Target, a type II toxin-antitoxin RelE/ParE family toxin from Aeromonas: MSNLKIETANNQVVKCLRDLPEWVGQQFMVELESIASGHQPSMEIEHLTSVGKGVIELKINGRPAYRCVYTTKIEGKIVILHAFKKTKNGPDVHNCDVAKQRLKNL

Starting antibody Fv: VH: EVQLVQSGAEVKKPGASVKVSCEASGYTFTNLEINWVRQATGQGPEWMGWMFVGLGLAGYAQKFQGRVTLTGDTSISTAYMELSSLRSEDTAVYYCARRSLPYSADSGFALALWGRGTLVTVSS VL: DIVMTQSPSILSASVGDRVTITCRASQTIKSSLAWYQQKPAEAPKLLIYKASNLQSGVPSRFSGSGSGTEFTLTISSLQPDDFGIYYCQQYYRYSFNFGQGTKVEIK

This is the structural model for those sequences.
């Protein structure tokens, strides 16, 4: 039975999730719990190969839009690397760099 | 075999606070998430909030924002609900509940496992 | 908040009857609806999720249908053990509102 433990890379990621609107954080956690139980993602995703192999971005689209980045690099776990609100002109470079640095420190 | 075991009934005066505990027993839970629901006599249940205990991440129904605090302790698989500034209208049975496992998006926040409830009576 | 309105409030029926309870949402909840049964002095018991999916261990005489704003719970042949109060719950949006309940009494 797939039942991955959900963790964050560090306490800053918990803060990132808490800083999102509560419904957004809740939707990402519901999705991650479903994925941890062995289901395919139901949200739109993107594979962030520039961040690392096996790094996935969950998407909540809209105005504003939100993102949650996780990896399954660690056996038996989902590790959340980042969560953030998309800005209208913000390149993903900063958010990808944040996720990449947290992945490196795993 | 899997159970949610709640603390016992409480009698409180208006203005006080109450803290109800909910211990998950049976299996070791990989990802413990607990929902809180209350029900006054003759009324429908009312969802109060949820908490992913391992991450300390909680969400609240707007009605209870500011008065309810959800906490937990993963080392004893226990969640807590604290309701402050109690009024007579807060007299109700308070339930902890959990979504079914294995979790699926289809079941969403449908609540499959419930504690037996904790009666909180607020009277002068 | 999404208001969930059930009808009827009280339903009296005989063993063997086909019973239908309705639940209306004040705005679309797509199919994110659950049905619960509650007996006196007990916690609610989940019967149906996603409008029509039968929870494990629930008898096949229970079924659910509907989407959007109108939903029904049907008991095809009422049994003595089916008395109690039935609630619908939307889980589409915060605050995951419940209906006010439908009491089913056995004649």

The site was mostly helical, taking in Val14, Leu17, Arg18 and a face running from Glu22 to Ser37, with a neighbouring strand from Lys5 to Thr8. It mixed nonpolar side chains such as Ile6, Met29 and Val30 with polar ones such as Gln26 and Glu33.

Target residues carry no prefix here, while H: and L: mark the antibody's heavy and light chains, each numbered sequentially rather than by an antibody scheme. All structures and binding outcomes were computed predictions, and none was measured in an experiment.

## Mutant 1: H:Leu55→Arg

H:Leu55, in CDR-H2, lay against Ile6, Glu7 and Thr8 of the target's strand and against Met29. With arginine there, predicted binding was greatly reduced relative to the starting design. No reliable pose emerged, so new contacts could not be read. A long, charged side chain probably suited this partly nonpolar patch poorly. The starting sequence remained the working design.

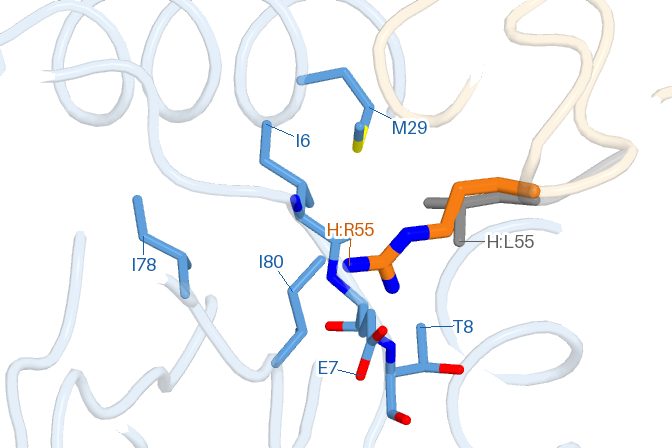
H:Leu55→Arg laid onto the earlier pose, with the old side chain gray, the new one orange and target residues, including Ile6, Glu7, Thr8 and Met29, blue. Each close-up shows one of several predicted models, with close polar atoms joined by dashes; a bond that most other predictions lack is treated as absent in the text.

## Mutant 2: H:Leu57→Pro

Proline replaced the CDR-H2 leucine that touched Leu17, Arg18 and Met29. The modelled interaction got weaker, and the replacement was dropped. Proline kept Leu17 and Met29 but traded Arg18 for Gly25. Nearby, H:Trp50 lost Met29, H:Phe52 lost Ile6 and H:Leu55 lost Thr8, suggesting that the rigid ring had shifted how the whole loop sat.

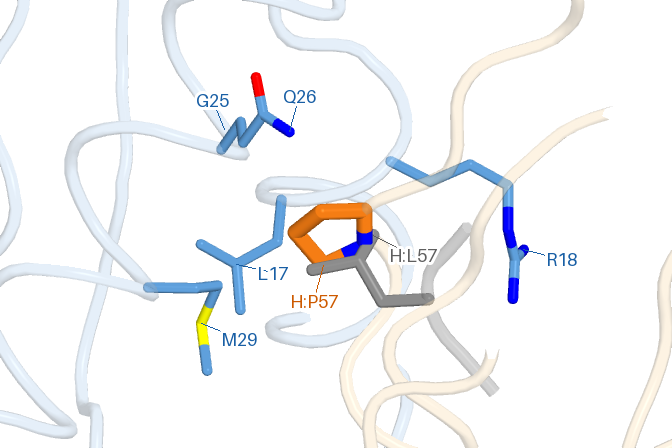
H:Leu57→Pro beside Leu17, Arg18, Gly25 and Met29.

## Mutant 3: H:Leu57→Gln

The same leucine, nestled among Leu17, Arg18 and Met29, became glutamine. This was computed to be strongly unfavorable. The complex could not be placed with confidence. Glutamine is close to leucine in size, so the likely cost was putting a polar amide against a greasy surface.

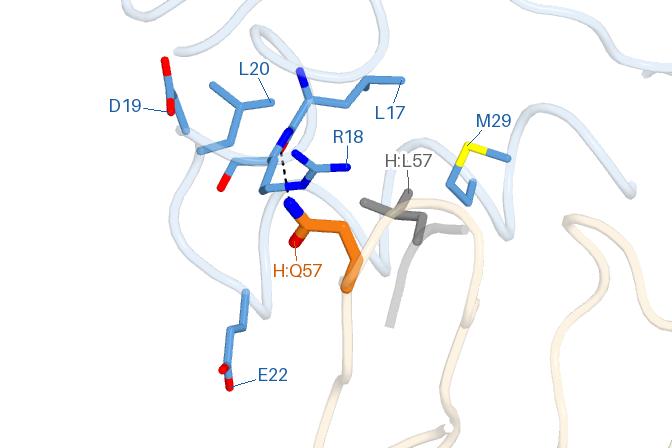
H:Leu57→Gln near Leu17, Arg18, Glu22 and Met29.

## Mutant 4: H:Trp50→Gln

H:Trp50 of CDR-H2 covered Gln26 and Met29. On its replacement by glutamine, the modelled interface deteriorated sharply. The new side chain touched Gln26 and hydrogen-bonded to it but no longer reached Met29. Although H:Leu32 gained contact with Glu33, H:Thr30 lost its packing against Asn3, H:Phe52 left Ile6 and H:Leu55 left Thr8. A hydrogen bond apparently could not substitute for the broad indole surface.

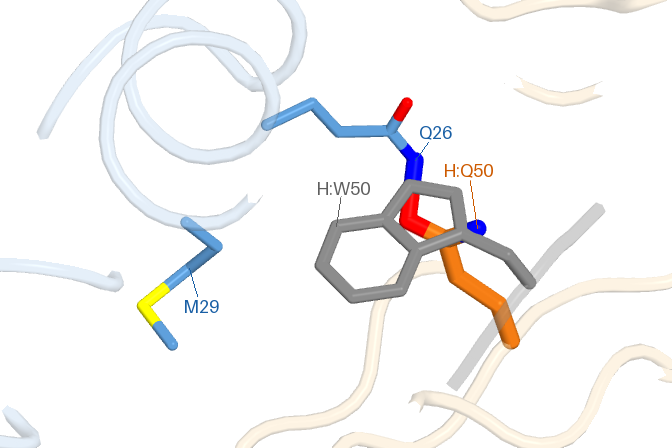
H:Trp50→Gln with Gln26 and Met29.

## Mutant 5: H:Leu32→His

Histidine replaced a CDR-H1 leucine that had no consistent contact with the target. Predicted binding was improved, and this mutant became the working design.

The histidine only grazed Glu33. Its neighbour H:Glu33, however, gained packing and a hydrogen bond with Gln26, plus a backbone hydrogen bond to the target's Glu33, while H:Thr30 stopped resting against Asn3 and Lys5. The benefit was probably indirect, arising from a small resettling of CDR-H1 against the helix.

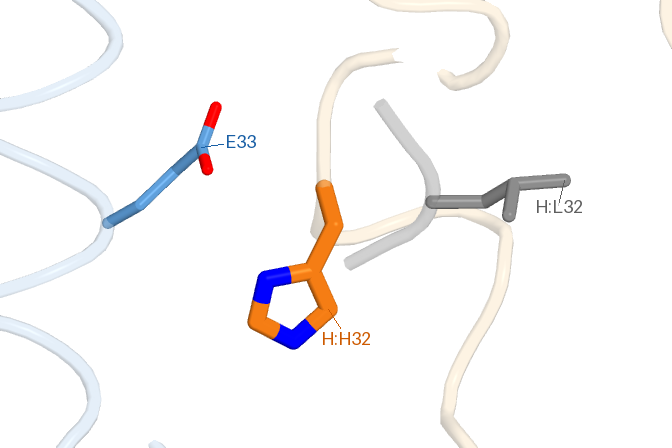
H:Leu32→His near the target's Glu33, with the old binder laid onto the new pose.

## Mutant 6: H:Leu57→Tyr

In the new working design, H:Leu57 still met Leu17, Arg18 and Met29. Tyrosine in its place made the modelled interaction much weaker. The ring kept those partners, added Gly25 and hydrogen-bonded to the Leu17 backbone, and H:His32 engaged Glu33 more closely. Yet H:Glu33 lost Gln26, and framework residue H:Tyr60 lost its backbone hydrogen bond to Glu22. Accommodating the larger ring may have displaced other parts of the interface.

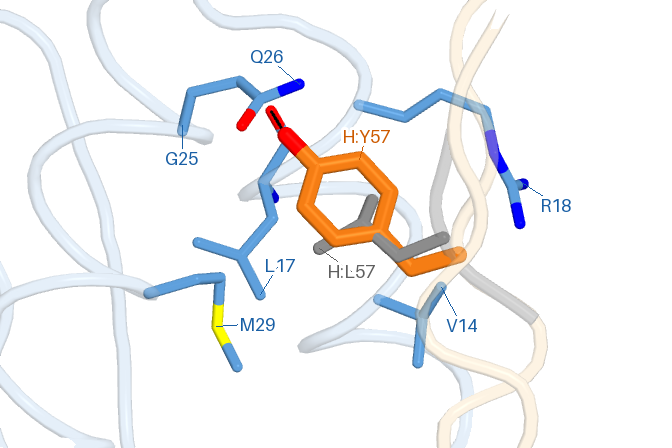
H:Leu57→Tyr among Leu17, Arg18, Gly25 and Met29.

## Mutant 7: H:Phe109→Glu

H:Phe109 of CDR-H3 rested on Gln26, Gln27 and Val30 before it was changed to glutamate. Predicted binding fell steeply. Glutamate found no lasting partner on the target. The salt bridge from H:Arg99 to Glu33 also disappeared, as did the backbone hydrogen bonds from H:Gly56 to Arg18 and H:Tyr60 to Glu22. Exchanging aromatic cover of the helix for a charge seemed to loosen the interface widely.

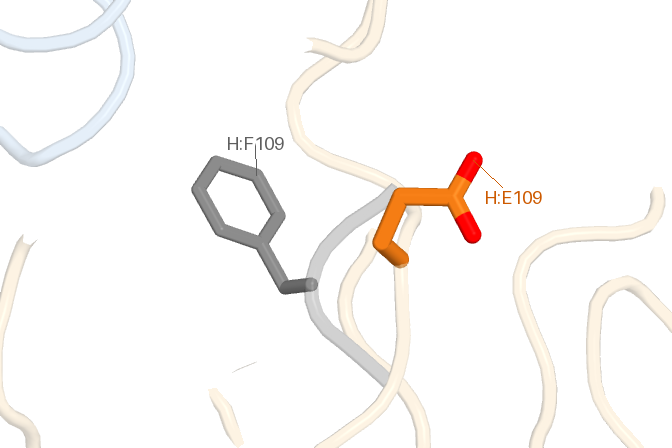
H:Phe109→Glu, with the old binder laid onto the new pose and no target residue near enough to draw.

## Mutant 8: H:Phe52→Glu

Glutamate replaced H:Phe52, the CDR-H2 ring spanning Ile6 on the strand and Met29 and Glu33 on the helix. The computed effect was highly unfavorable. No trustworthy bound arrangement was obtained. Plausibly, the replacement both removed nonpolar packing and brought a negative charge up to the target's Glu33.

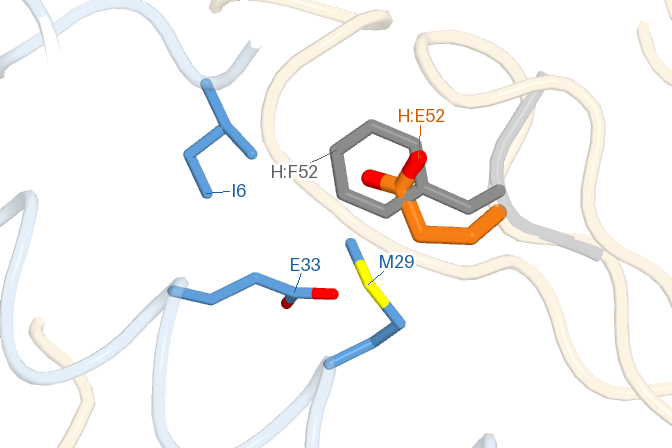
H:Phe52→Glu laid onto the earlier pose, with Ile6, Met29 and Glu33.

## Mutant 9: H:Phe52→Leu

The phenylalanine touching Ile6, Met29 and Glu33 was next exchanged for leucine. The modelled interface deteriorated markedly. Leucine reached only Met29, and H:Glu33 lost its hold on Gln26 and its backbone hydrogen bond to the target's Glu33. Nonpolar character alone appeared insufficient without the ring's reach from helix to strand.

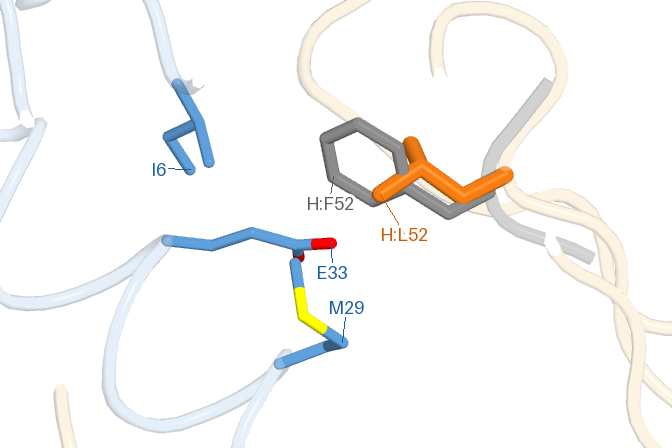
H:Phe52→Leu beside Ile6, Met29 and Glu33.

## Mutant 10: H:Phe52→Tyr

Tyrosine added a hydroxyl to the ring lying between Ile6, Met29 and Glu33. A large reduction in predicted binding followed. Tyrosine kept Met29 and Glu33 and hydrogen-bonded to the latter, but lost Ile6. H:Asn31 also let go of Ile6, and H:Glu33 lost its hydrogen bond to Gln26. As with leucine, contact with the strand suffered, suggesting a space closely matched to phenylalanine.

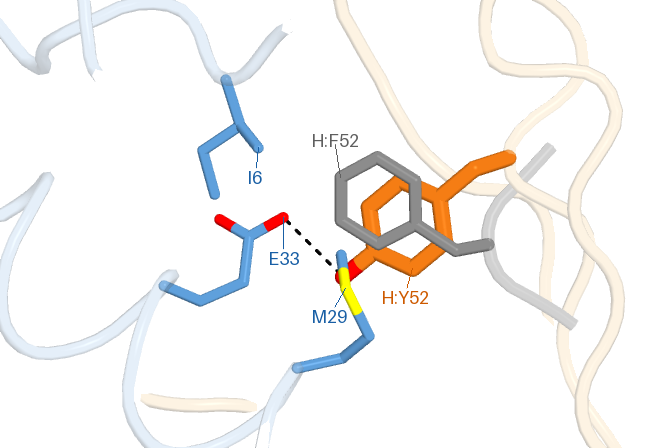
H:Phe52→Tyr with Ile6, Met29 and Glu33.

## Mutant 11: H:Leu57→Ala

Alanine cut back the side chain that contacted Leu17, Arg18 and Met29 to a methyl group. The modelled interaction became far weaker. There was no dependable pose to inspect, but alanine was presumably too small to cover the nonpolar patch that leucine had occupied.

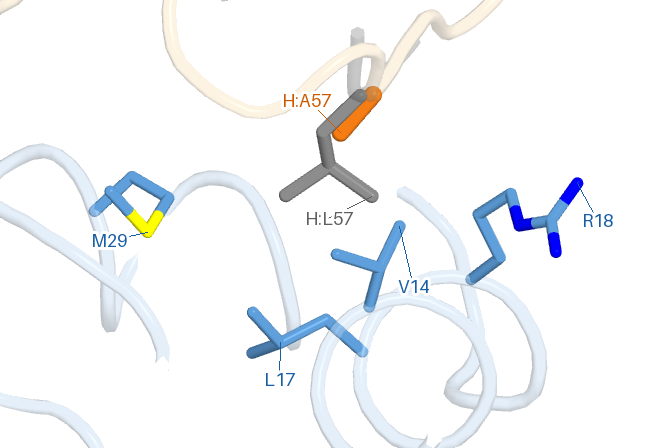
H:Leu57→Ala near Val14, Leu17, Arg18 and Met29.

## Mutant 12: H:Asn31→Met

H:Asn31, in CDR-H1, hydrogen-bonded to the backbone of Leu4 and Ile6 and also leaned on Ile6. Methionine here was computed to be very unfavorable. It touched only Lys5, and the backbone bond from H:Tyr60 to Glu22 was lost as well. An amide can both donate and accept hydrogen bonds along an exposed backbone, and methionine's inability to do the same was the likely cost.

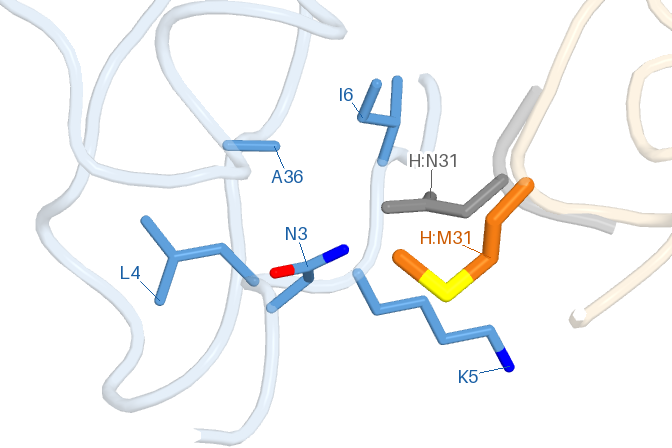
H:Asn31→Met alongside Asn3, Leu4, Lys5 and Ile6.

## Mutant 13: H:Asn35→Ile

In the working design, H:Asn35 of CDR-H1 formed a hydrogen bond with Gln26. Predicted binding was much reduced when isoleucine replaced it. Isoleucine made no persistent target contact. H:Trp50 lost Gly25, H:Phe52 lost Ile6 and H:Glu33 lost its backbone bond to the target's Glu33. The branched side chain probably disturbed its neighbours in addition to removing a polar link.

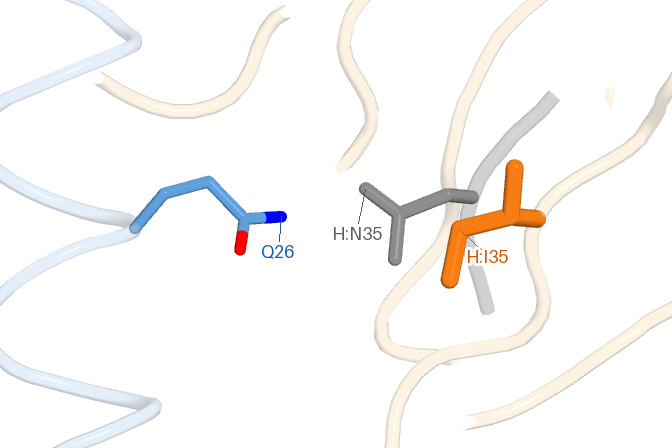
H:Asn35→Ile with Gln26.

## Mutant 14: L:Tyr94→Val

Valine replaced L:Tyr94, a CDR-L3 residue lying against Trp23. The modelled interface deteriorated, and tyrosine was retained. Valine only brushed Trp23 and Gln26. H:Leu55 gained Ile6 and H:Leu57 gained Val14, but H:Glu33 lost Gln26 and H:Trp50 lost Gly25. Valine seemed too short to support the light-chain side of the interface.

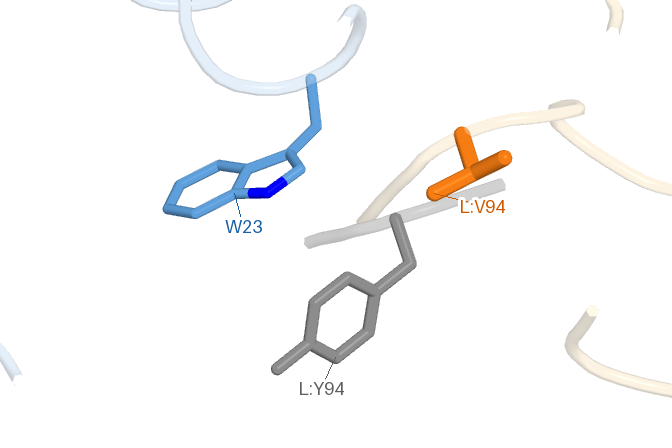
L:Tyr94→Val next to Trp23.

## Mutant 15: H:Leu57→Phe

Phenylalanine took the place of the leucine seated on Leu17, Arg18 and Met29. Predicted binding dropped substantially. The ring held those contacts and added Gly25, while packing was lost between H:Glu33 and Gln26, H:Trp50 and Gly25, and H:Phe52 and Ile6. Taken with tyrosine, this pointed to ring bulk as the problem, with or without a hydroxyl.

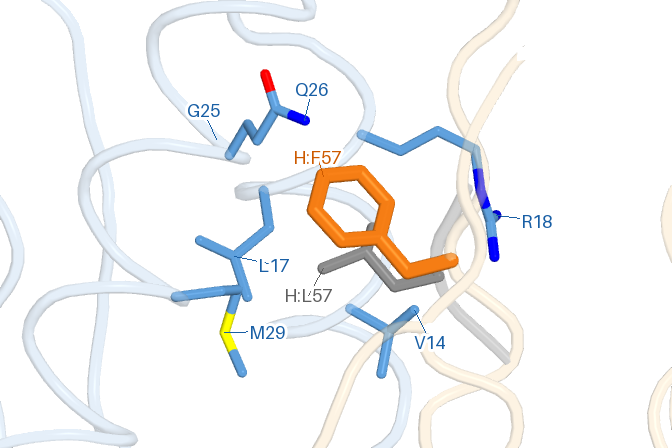
H:Leu57→Phe among Leu17, Arg18, Gly25 and Met29.

## Mutant 16: H:Leu57→Arg

H:Leu57, still in contact with Leu17, Arg18 and Met29, was changed to arginine. The result was a far weaker modelled interaction. The antibody had no convincing placement on the target. Arginine's length and charge probably fitted the nonpolar patch badly, and repulsion from Arg18 may have contributed.

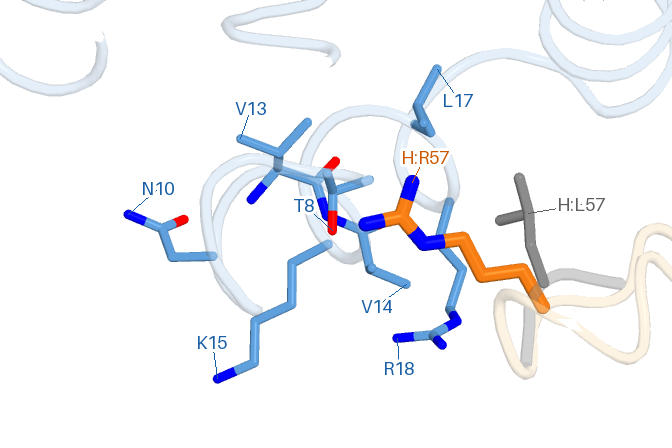
H:Leu57→Arg laid onto the earlier pose, near Thr8, Val14, Leu17 and Arg18.

## Mutant 17: H:Glu33→Met

H:Glu33 of CDR-H1 touched and hydrogen-bonded to Gln26. It also lay against the target's Glu33, bonding to it through its own backbone while the like charges sat close together. Replacement by methionine was computed to be favorable, and it joined H:His32 in the working design.

Methionine gave up Gln26, packed against Met29, Val30 and Glu33, and preserved the backbone bond. H:Arg99 gained a hydrogen bond to Ser34 and H:Ala105 reached His39, although H:Phe109 lost Gln27 and Val30. Relief of charge repulsion and new nonpolar packing were both plausible causes, and this mutant could not separate them.

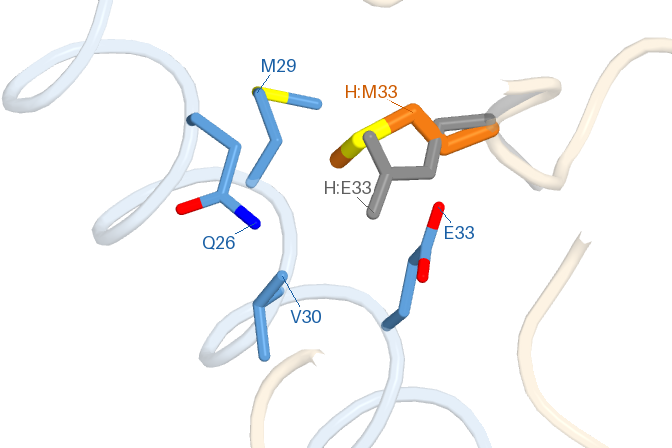
H:Glu33→Met with the target's Gln26, Met29, Val30 and Glu33.

## The resulting design

The best design overall carried H:Leu32→His and H:Glu33→Met. Its predicted binding was improved over the start, and its interface was modelled with confidence.

Final Fv: VH: EVQLVQSGAEVKKPGASVKVSCEASGYTFTNHMINWVRQATGQGPEWMGWMFVGLGLAGYAQKFQGRVTLTGDTSISTAYMELSSLRSEDTAVYYCARRSLPYSADSGFALALWGRGTLVTVSS VL: DIVMTQSPSILSASVGDRVTITCRASQTIKSSLAWYQQKPAEAPKLLIYKASNLQSGVPSRFSGSGSGTEFTLTISSLQPDDFGIYYCQQYYRYSFNFGQGTKVEIK

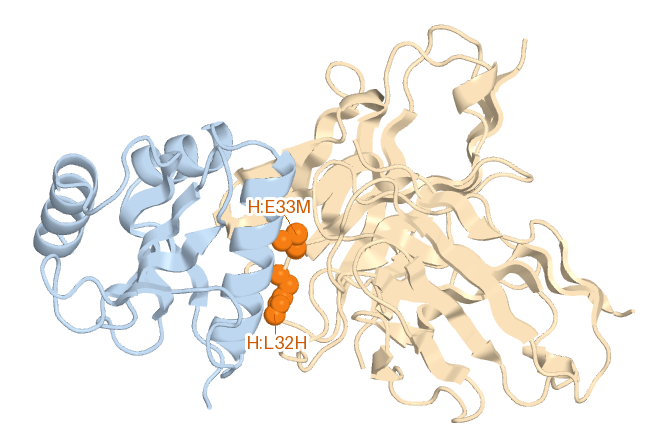
The whole final complex, with the target pale blue, the antibody pale orange and the replaced side chains H:His32 and H:Met33 as orange spheres.

## What the predictions favored

The predictions favored closely fitted nonpolar cover around Met29. This came from a broad aromatic at H:Trp50, an unsubstituted ring at H:Phe52 reaching Ile6, a medium aliphatic side chain at H:Leu57 beside Leu17, and flexible, uncharged H:Met33 beside Val30 and Glu33. H:Leu55 extended the cover to the strand, while the aromatics H:Phe109 and L:Tyr94 met Gln26 and Trp23, respectively.

Around this core, they favored asparagine at H:Asn31 for the backbone of Leu4 and Ile6, asparagine over isoleucine at H:Asn35, and histidine at H:His32, apparently for its effect on the loop. The final model also included a salt bridge from H:Arg99 to Glu33, hydrogen bonds from H:Tyr103 to Glu33 and His39, and further CDR-L3 contacts with Trp23 and Gln27, though none of these was tested by replacement.

The predictions disfavored putting charges into the nonpolar cover, placing an acid next to the target's Glu33, and shrinking the aromatic contacts. Every alternative tried at H:Phe52 and H:Leu57 reduced predicted binding, including chemically similar ones. An added hydrogen bond or a larger ring at those positions did not compensate for the contacts lost elsewhere in the modelled interface.